Target, a NIPSNAP family protein from Microbacterium: MITVHLRYEIDPEQLDAFTEYGREWIRLVTKLGGTHHGYFLPSEGDSDEAFALFTFPSLAEYEAYRSASMVDPECLAAFELARRTRCIRRYERRFLTPLFS

Starting binder, a nanobody (VHH): QVQLVESGGGLVQAGDSLRLSCAASGRTSFLDVMAWFRQAPGKEREFVAAISLLFGKTYYADSVRGRFTISKDNAKNTVNLRMNSLKSEDTAIYYCAADSNDYYLFMGYYDEIDYWGQGTQVTVSS

Predicted structure:
């Protein structure tokens, strides 16, 4: 099991676009074989920071997901939404071992 | 918050080989892709080669495929471009580039790429 942690730096003026991006990726990660644990949007404190977490059975299956996302029409539409709106300034990716119990 | 520093440029003869290096420093854990671009005098900047930093997959422009090899050195946070069988047409300023989203590179949205080096001159004379 490997959990992917994403830390986003977002444009707060584009929070609605980022929220739609997050809703799409919750569904798209699941479609492509992962388990999504949710997007976490700014609430208190910094208004330009958001997080997401999802899990794949292995790094190899995460790699297959990334490759599939580059040709899947729905994934491409989600990437284009982020590009067009500039809602994501940059993001960090980390790989973690999950401890669910 | 990523800095890219190119090295290895210079003057060589046609048919020679040359190795460029790009060292990345700062918050490099965000990066998905590193790439080489070049710009000849009076021409637009063009893609040369790219490498996925996580998976190691490589990509090449048609004009350099078979002659150039991109590789990464994870121990040094360095990406290298080995250029064999150099031609006068390869004369350009070579730029290292990096991005947290490989989508922009592969879809040709080069203006969206986050980080650029200052460039290193490669001159190929006959």
């Amino acid at each position: 099991m490997i959990t992917v942690h994403l830390r986003y730096e977002i444009d707060p003026e584009q929070l609605d676009a980022f929220t739609e991006y997050g809703r799409e990726w919750i569904r798209l990660v699941t479609k492509l074989g992962g388990t999504h644990h949710g997007y976490f949007l700014p609430s208190e404190g910094d208004s330009d920071e958001a997080f997401a977490l999802f899990t794949f059975p292995s790094l190899a299956e995460y790699e297959a997901y990334r490759s599939a996302s580059m040709v899947d029409p729905e994934c491409l539409a989600a990437f284009e939404l982020a590009r067009r709106t500039r809602c994501i300034r940059r993001y960090e990716r980390r790989f973690l071992t999950p401890l669910f119990s | 918050q990523v800095q890219l520093v190119e090295s290895g440029g210079g003057l060589v003869q046609a048919g020679d080989s040359l190795r460029l290096s790009c060292a990345a420093s700062g918050r490099t854990s965000f990066l998905d892709v590193m790439a080489w671009f070049r710009q000849a005098p009076g021409k637009e900047r063009e893609f040369v080669a790219a490498i996925s930093l996580l998976f190691g997959k490589t990509y090449y422009a048609d004009s350099v495929r078979g002659r150039f090899t991109i590789s990464k050195d994870n121990a040094k946070n360095t990406v290298n471009l080995r250029m064999n069988s150099l031609k006068s047409e390869d004369t350009a300023i070579y730029y290292c580039a990096a991005d947290s989203n490989d989508y922009y590179l592969f879809m040709g949205y080069y203006d969206e790429i986050d980080y650029w080096g200052q460039g290193t001159q490669v001159t190929v004379s006959s």

The target site spans strands and helices, mixing nonpolar side chains such as Phe79, Tyr91 and Phe95 with charged ones such as Arg66, Arg83 and Glu92. The nanobody meets it with its three binding loops, CDR1 to CDR3. All mutations are in the binder, and numbering runs sequentially along each chain rather than by an antibody scheme. Every structure and outcome here is computed, not measured.

## R27H and F55W

What follows from R27H in CDR1 and F55W in CDR2?

Prediction: The calculation disfavors the pair. In the starting design, Arg27 forms a salt bridge with target Glu92, and Phe55 rests against target Tyr62, Glu63 and Arg66. The variant cannot be placed reliably, so its contacts are unknown.

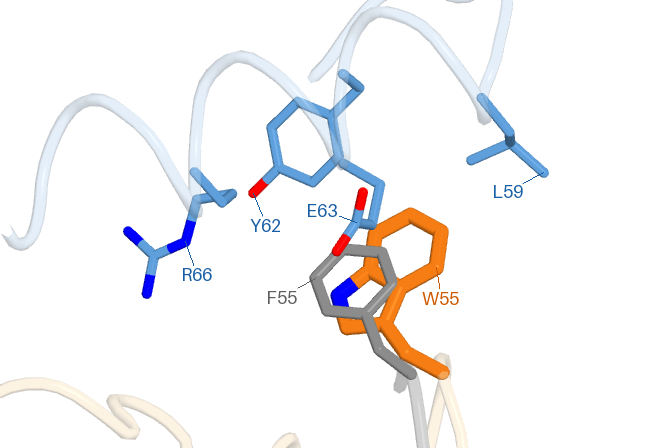
F55W beside target Tyr62, Glu63 and Arg66, with the old side chain gray, the new one orange and target residues blue. Here and below, any dashes link polar atoms that lie close in one sampled model; some don't hold up in repeat predictions, and the text doesn't count them.

## S100L and Y109R

How do S100L and Y109R fare in CDR3?

Prediction: They are expected to diminish binding. Ser100 makes a backbone hydrogen bond to target Tyr91, and Tyr109 lies against target Arg83. Arg109 might repel that arginine, but no dependable structure emerges to check this.

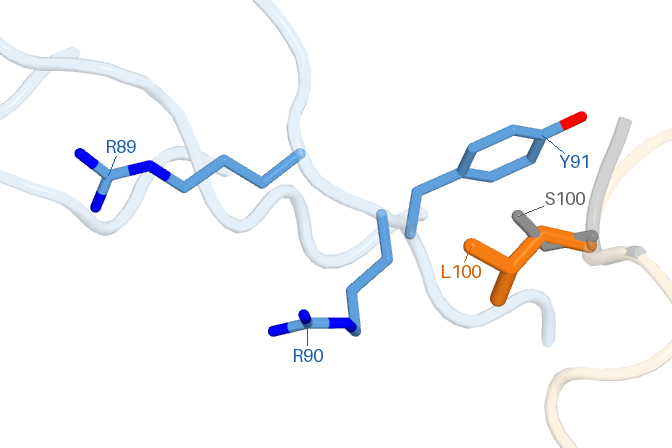
S100L, overlaid on the earlier design's pose, near target Arg89, Arg90 and Tyr91.

## D32E and F55W

What if D32E in CDR1 accompanies F55W?

Prediction: Computed affinity decreases. Asp32 forms salt bridges with target Arg66 and Arg93, and glutamate keeps the charge with a longer reach. Either enlarged side chain could fit poorly, though the variant's placement is uncertain.

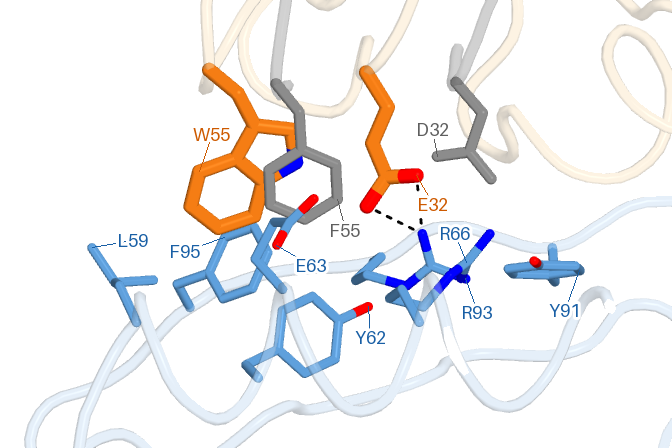
F55W and D32E near target Tyr62, Arg66 and Arg93.

## D32N and L54I

Does pairing D32N with L54I in CDR2 matter?

Prediction: Modelled binding is about the same, and the start remains the running best. Neutral Asn32 gives up the salt bridges and only grazes target Arg93. Ile54 keeps target Phe95 and trades Tyr62 for Arg93. A new hydrogen bond from binder Lys57 to target Ser67 may offset some losses.

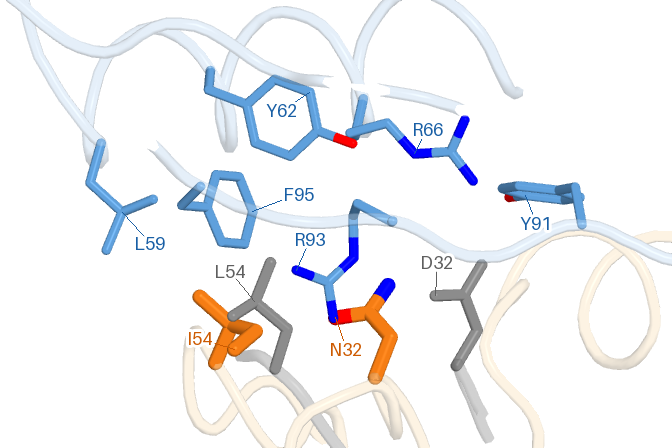
L54I and D32N near target Tyr62, Arg66, Arg93 and Phe95.

## N101F and M107Y

What do the CDR3 aromatics N101F and M107Y do?

Prediction: The calculation strongly favors them, and both enter the running best. Asn101 touches target Tyr91, while Phe101 also reaches Ile88. Met107 has no lasting contact, whereas Tyr107 meets target Leu76 and hydrogen-bonds to the backbone of target Met70. Binder Ser29 and Phe30 also gain contacts with target Glu92 and Glu9, respectively. Covering more nonpolar surface plausibly helps, though the two mutations' shares are unknown.

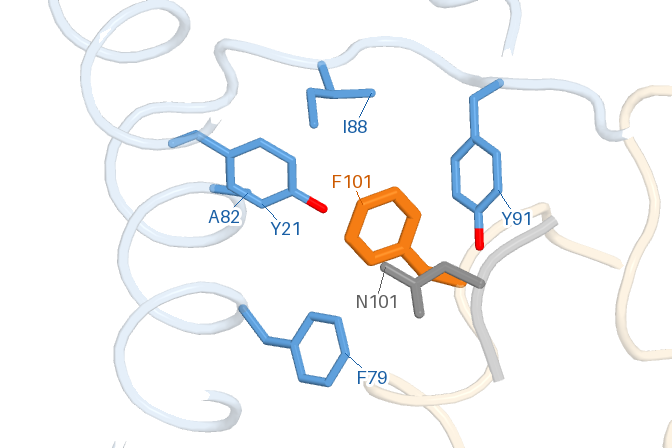
N101F among target Phe79, Ala82, Ile88 and Tyr91.

## F55W and Y104Q

How does this design respond to F55W with Y104Q in CDR3?

Prediction: It is expected to bind far worse. Gln104 removes a ring that lies along target Arg83, and no trustworthy complex emerges. That is true of each variant carrying Trp55, suggesting it is too bulky, although it is never tested alone.

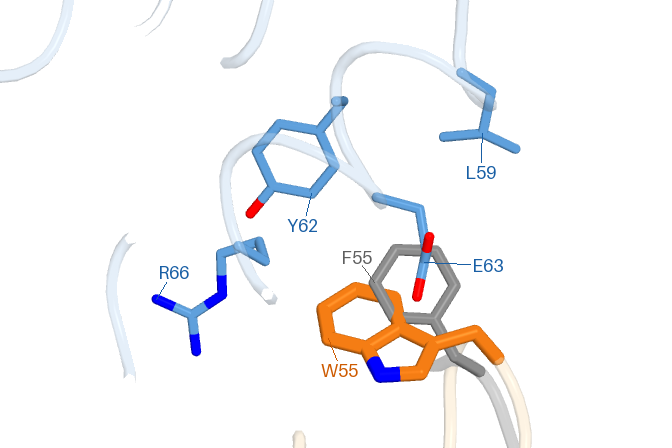
F55W beside target Leu59, Tyr62, Glu63 and Arg66.

## S100D and Y107F

What comes of S100D with Y107F?

Prediction: Computed affinity decreases sharply. Asp100 keeps a hydrogen bond to the backbone of target Tyr91 but loses serine's other contacts there. Phe107 touches target Met70 and Leu76, yet lacks the hydroxyl that bonds to the Met70 backbone. Either loss could matter, as could binder Ser29 releasing target Glu92.

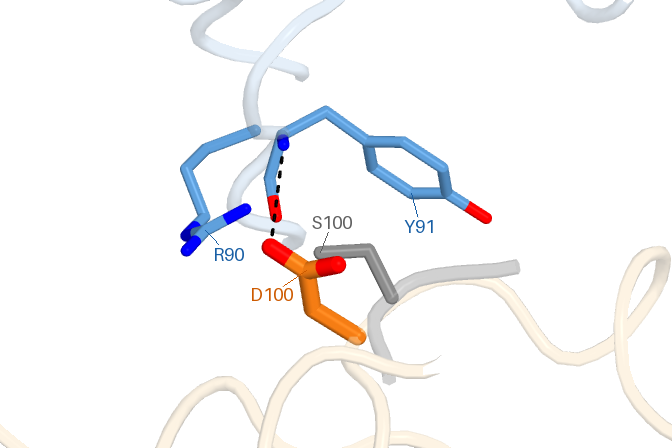
S100D beside target Arg90 and Tyr91.

## S100H and F101D

What about the neighboring mutations S100H and F101D?

Prediction: They are heavily disfavored by the calculation. His100 leans on target Arg90 and Tyr91 without serine's hydrogen bonds. Asp101 gains a salt bridge to target Arg66 and a hydrogen bond to Tyr91 but leaves Ile88. The new polar links apparently cannot make up for what is lost.

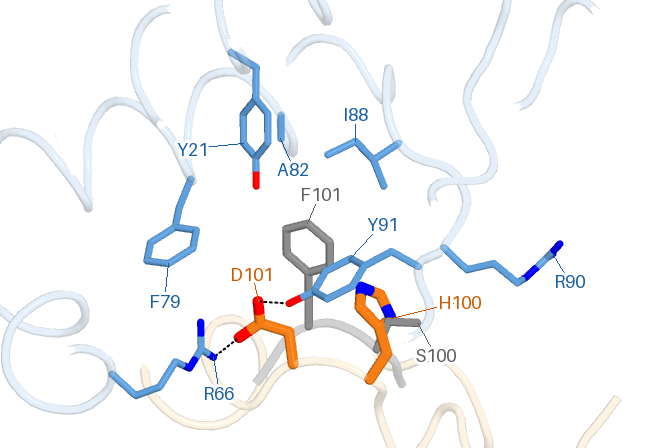
F101D and S100H near target Arg66, Ile88, Arg90 and Tyr91.

## F30W and Y107G

How does F30W in CDR1 combine with Y107G?

Prediction: The variant is modelled to bind worse. Trp30 stays on the target strands, exchanging Glu92 for Arg7. Gly107 has no side chain to reach target Met70 or Leu76, which seems the likelier cost.

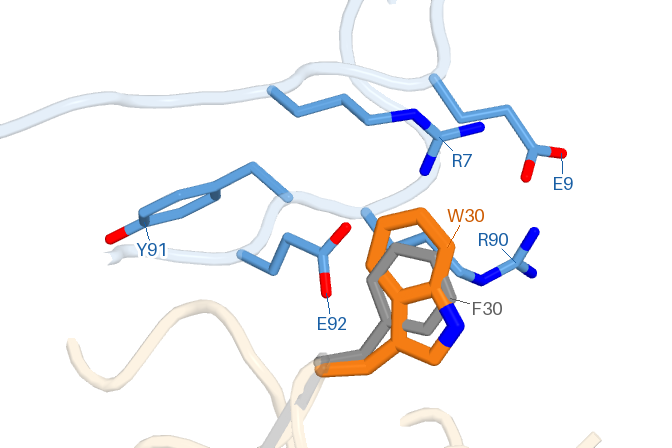
F30W near target Arg7, Glu9, Arg90 and Glu92.

## F106L and E112D

What happens when F106L and E112D shrink two CDR3 side chains?

Prediction: Computed affinity increases, and both are carried forward. Phe106 only brushes target Met70, while Leu106 settles against it, perhaps a better nonpolar fit. Asp112 keeps glutamate's salt bridges with target Arg83 and Arg86. Either mutation could be responsible.

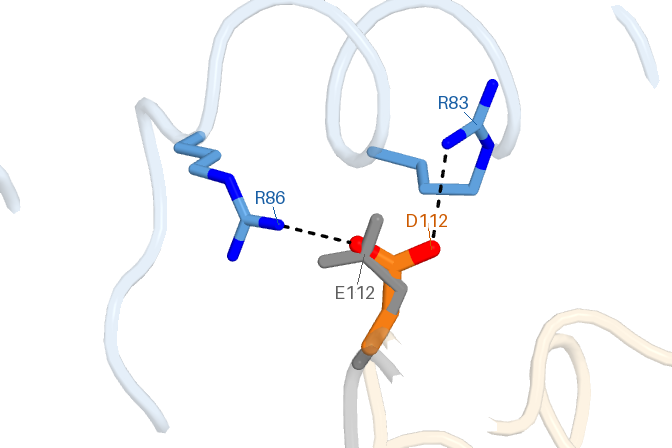
E112D beside target Arg83 and Arg86.

## D102A and L105I

Where do D102A and L105I in CDR3 lead?

Prediction: They are expected to boost binding and join the running best. Ala102 gives up a salt bridge to target Arg66 but still touches Met70, and neither residue at binder position 105 holds a target contact. Elsewhere, binder Phe101 reaches target Phe79, and binder Arg27 switches from target Glu9 to Glu92, so the benefit may be indirect.

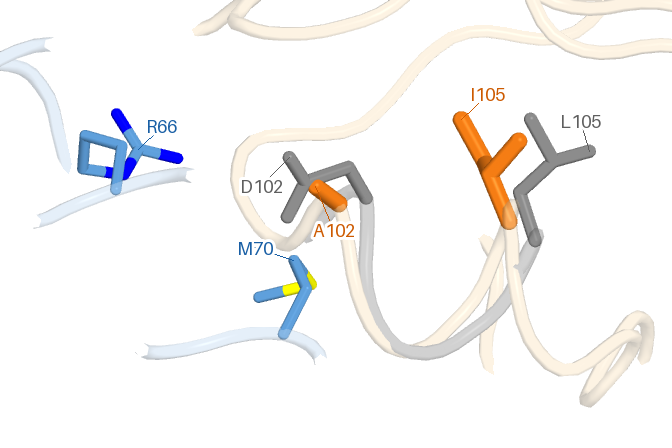
D102A and L105I with target Arg66 and Met70.

## D32T and Y109F

What is the effect of D32T with Y109F?

Prediction: Modelled affinity decreases greatly. Thr32 replaces the salt bridges to target Arg66 and Arg93 with a hydrogen bond to Arg93, while Phe109 stays on target Arg83. Since the earlier Asn32 variant is tolerated, lost charge may not be the whole reason. CDR1 also sheds contacts with target Glu9 and Glu92.

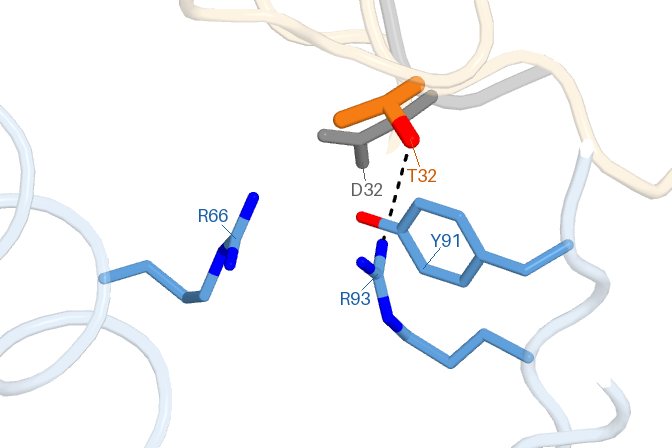
D32T beside target Arg66, Tyr91 and Arg93.

## Y104S and Y109G

How do Y104S and Y109G compare with the running best?

Prediction: The calculation strongly disfavors them. Both tyrosines lie against target Arg83, and Tyr104 also hydrogen-bonds to its backbone. Serine and glycine probably cannot cover the long arginine as rings do, though the variant has no reliable placement.

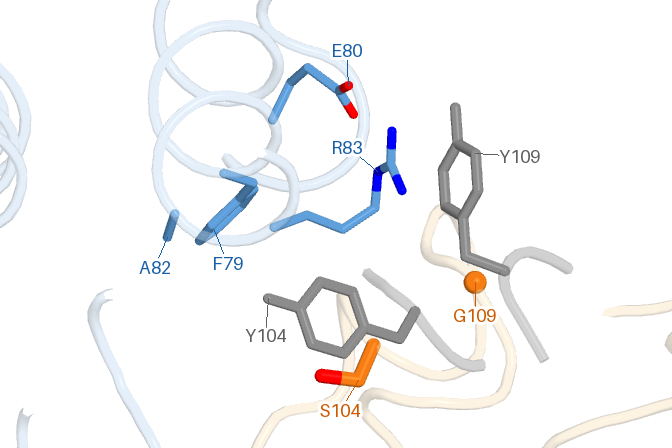
Y104S and Y109G near target Phe79, Glu80 and Arg83.

## F30W and D114E

What if F30W comes with D114E in CDR3?

Prediction: Expected binding is essentially unchanged, and neither is kept. Trp30 touches target Arg90, Tyr91 and Glu92 but no longer Glu9, and Glu114 preserves the salt bridge to target Arg90. Binder Ser100 loses a backbone hydrogen bond to target Tyr91 at no evident net cost.

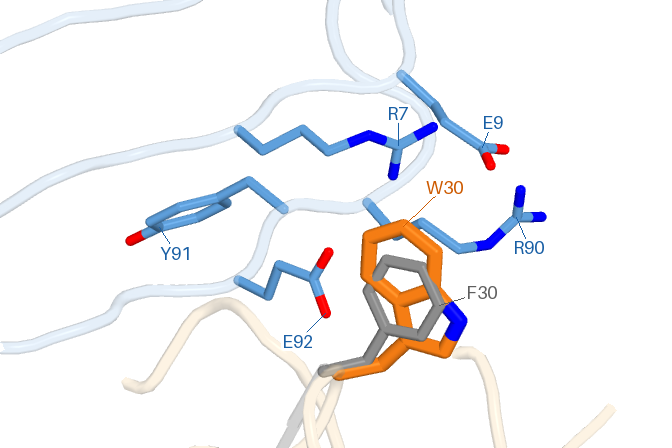
F30W beside target Glu9, Arg90, Tyr91 and Glu92.

## S100A and D114E

And if D114E comes with S100A?

Prediction: This pair is computed to diminish binding. Glu114 again pairs with target Arg90. Ala100 keeps its own backbone bond to target Tyr91 but lacks the hydroxyl that bonds to that residue's backbone. This loss, along with reduced CDR1 packing, may explain the decline.

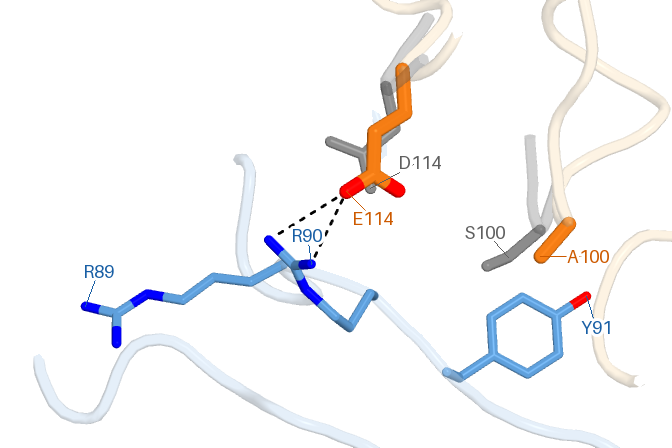
S100A and D114E near target Arg89, Arg90 and Tyr91.

## R27K and F101L

How do R27K and F101L turn out?

Prediction: The variant is expected to bind much worse. Lys27 scarcely reaches target Glu92, arginine's salt bridge partner. Leu101 retains target Phe79 but loses Ala82, Ile88 and Tyr91, suggesting it is too small to span that patch. Binder Ser29 and Phe30 also lose contacts.

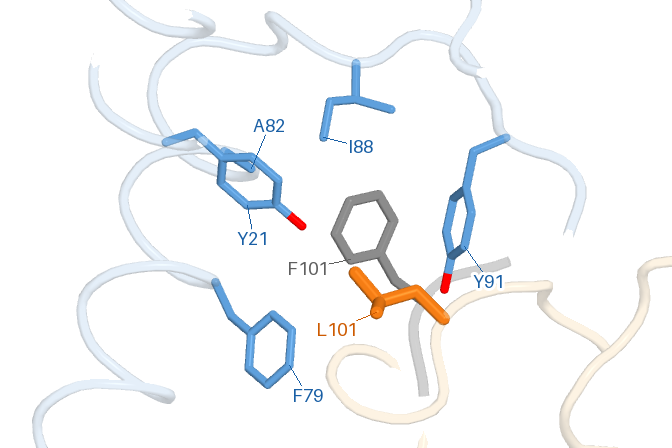
F101L among target Phe79, Ala82, Ile88 and Tyr91.

## The overall best

The best design carries N101F, D102A, L105I, F106L, M107Y and E112D, all in CDR3. It is predicted to bind far better than the start, with a confidently modelled interface.

Its sequence: QVQLVESGGGLVQAGDSLRLSCAASGRTSFLDVMAWFRQAPGKEREFVAAISLLFGKTYYADSVRGRFTISKDNAKNTVNLRMNSLKSEDTAIYYCAADSFAYYILYGYYDDIDYWGQGTQVTVSS

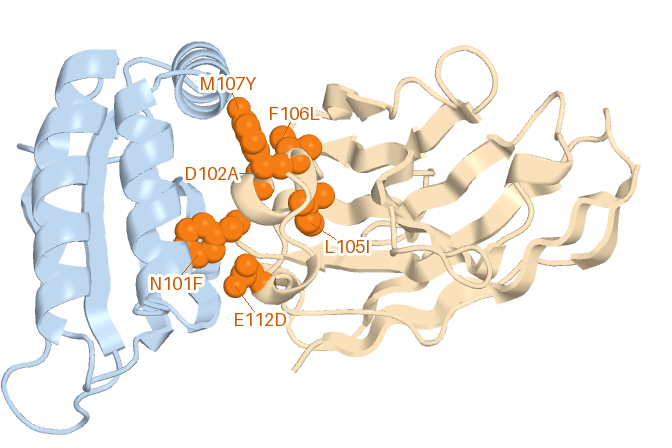
The final complex, with the target pale blue, the binder pale orange and side chains that differ from the start as orange spheres.

## What does this target want from a binder?

The predictions favor a CDR3 that covers the target's nonpolar surface: Phe101 across target Phe79, Ala82, Ile88 and Tyr91, with compact Ala102 and Leu106 against target Met70. They also favor hydroxyls that reach the target backbone, from binder Ser100 and Tyr107. Rings at binder positions 104 and 109 suit target Arg83, while acids at binder 112 and 114 pair with target Arg83 and Arg90.

In the other loops, the favored design keeps Arg27, Ser29 and Phe30 around target Glu92, Asp32 paired with target Arg66 and Arg93, and Phe55 against the helix bearing target Tyr62.

Variants that introduce Trp55, replace Ser100, Phe101 or Tyr107, or strip the rings from target Arg83 are disfavored, although paired mutations leave individual blame uncertain. Despite the site's many arginines, extra acids bring no automatic predicted gain: the Asp100 and Asp101 variants are strongly disfavored, while the one removing Asp102 is favored.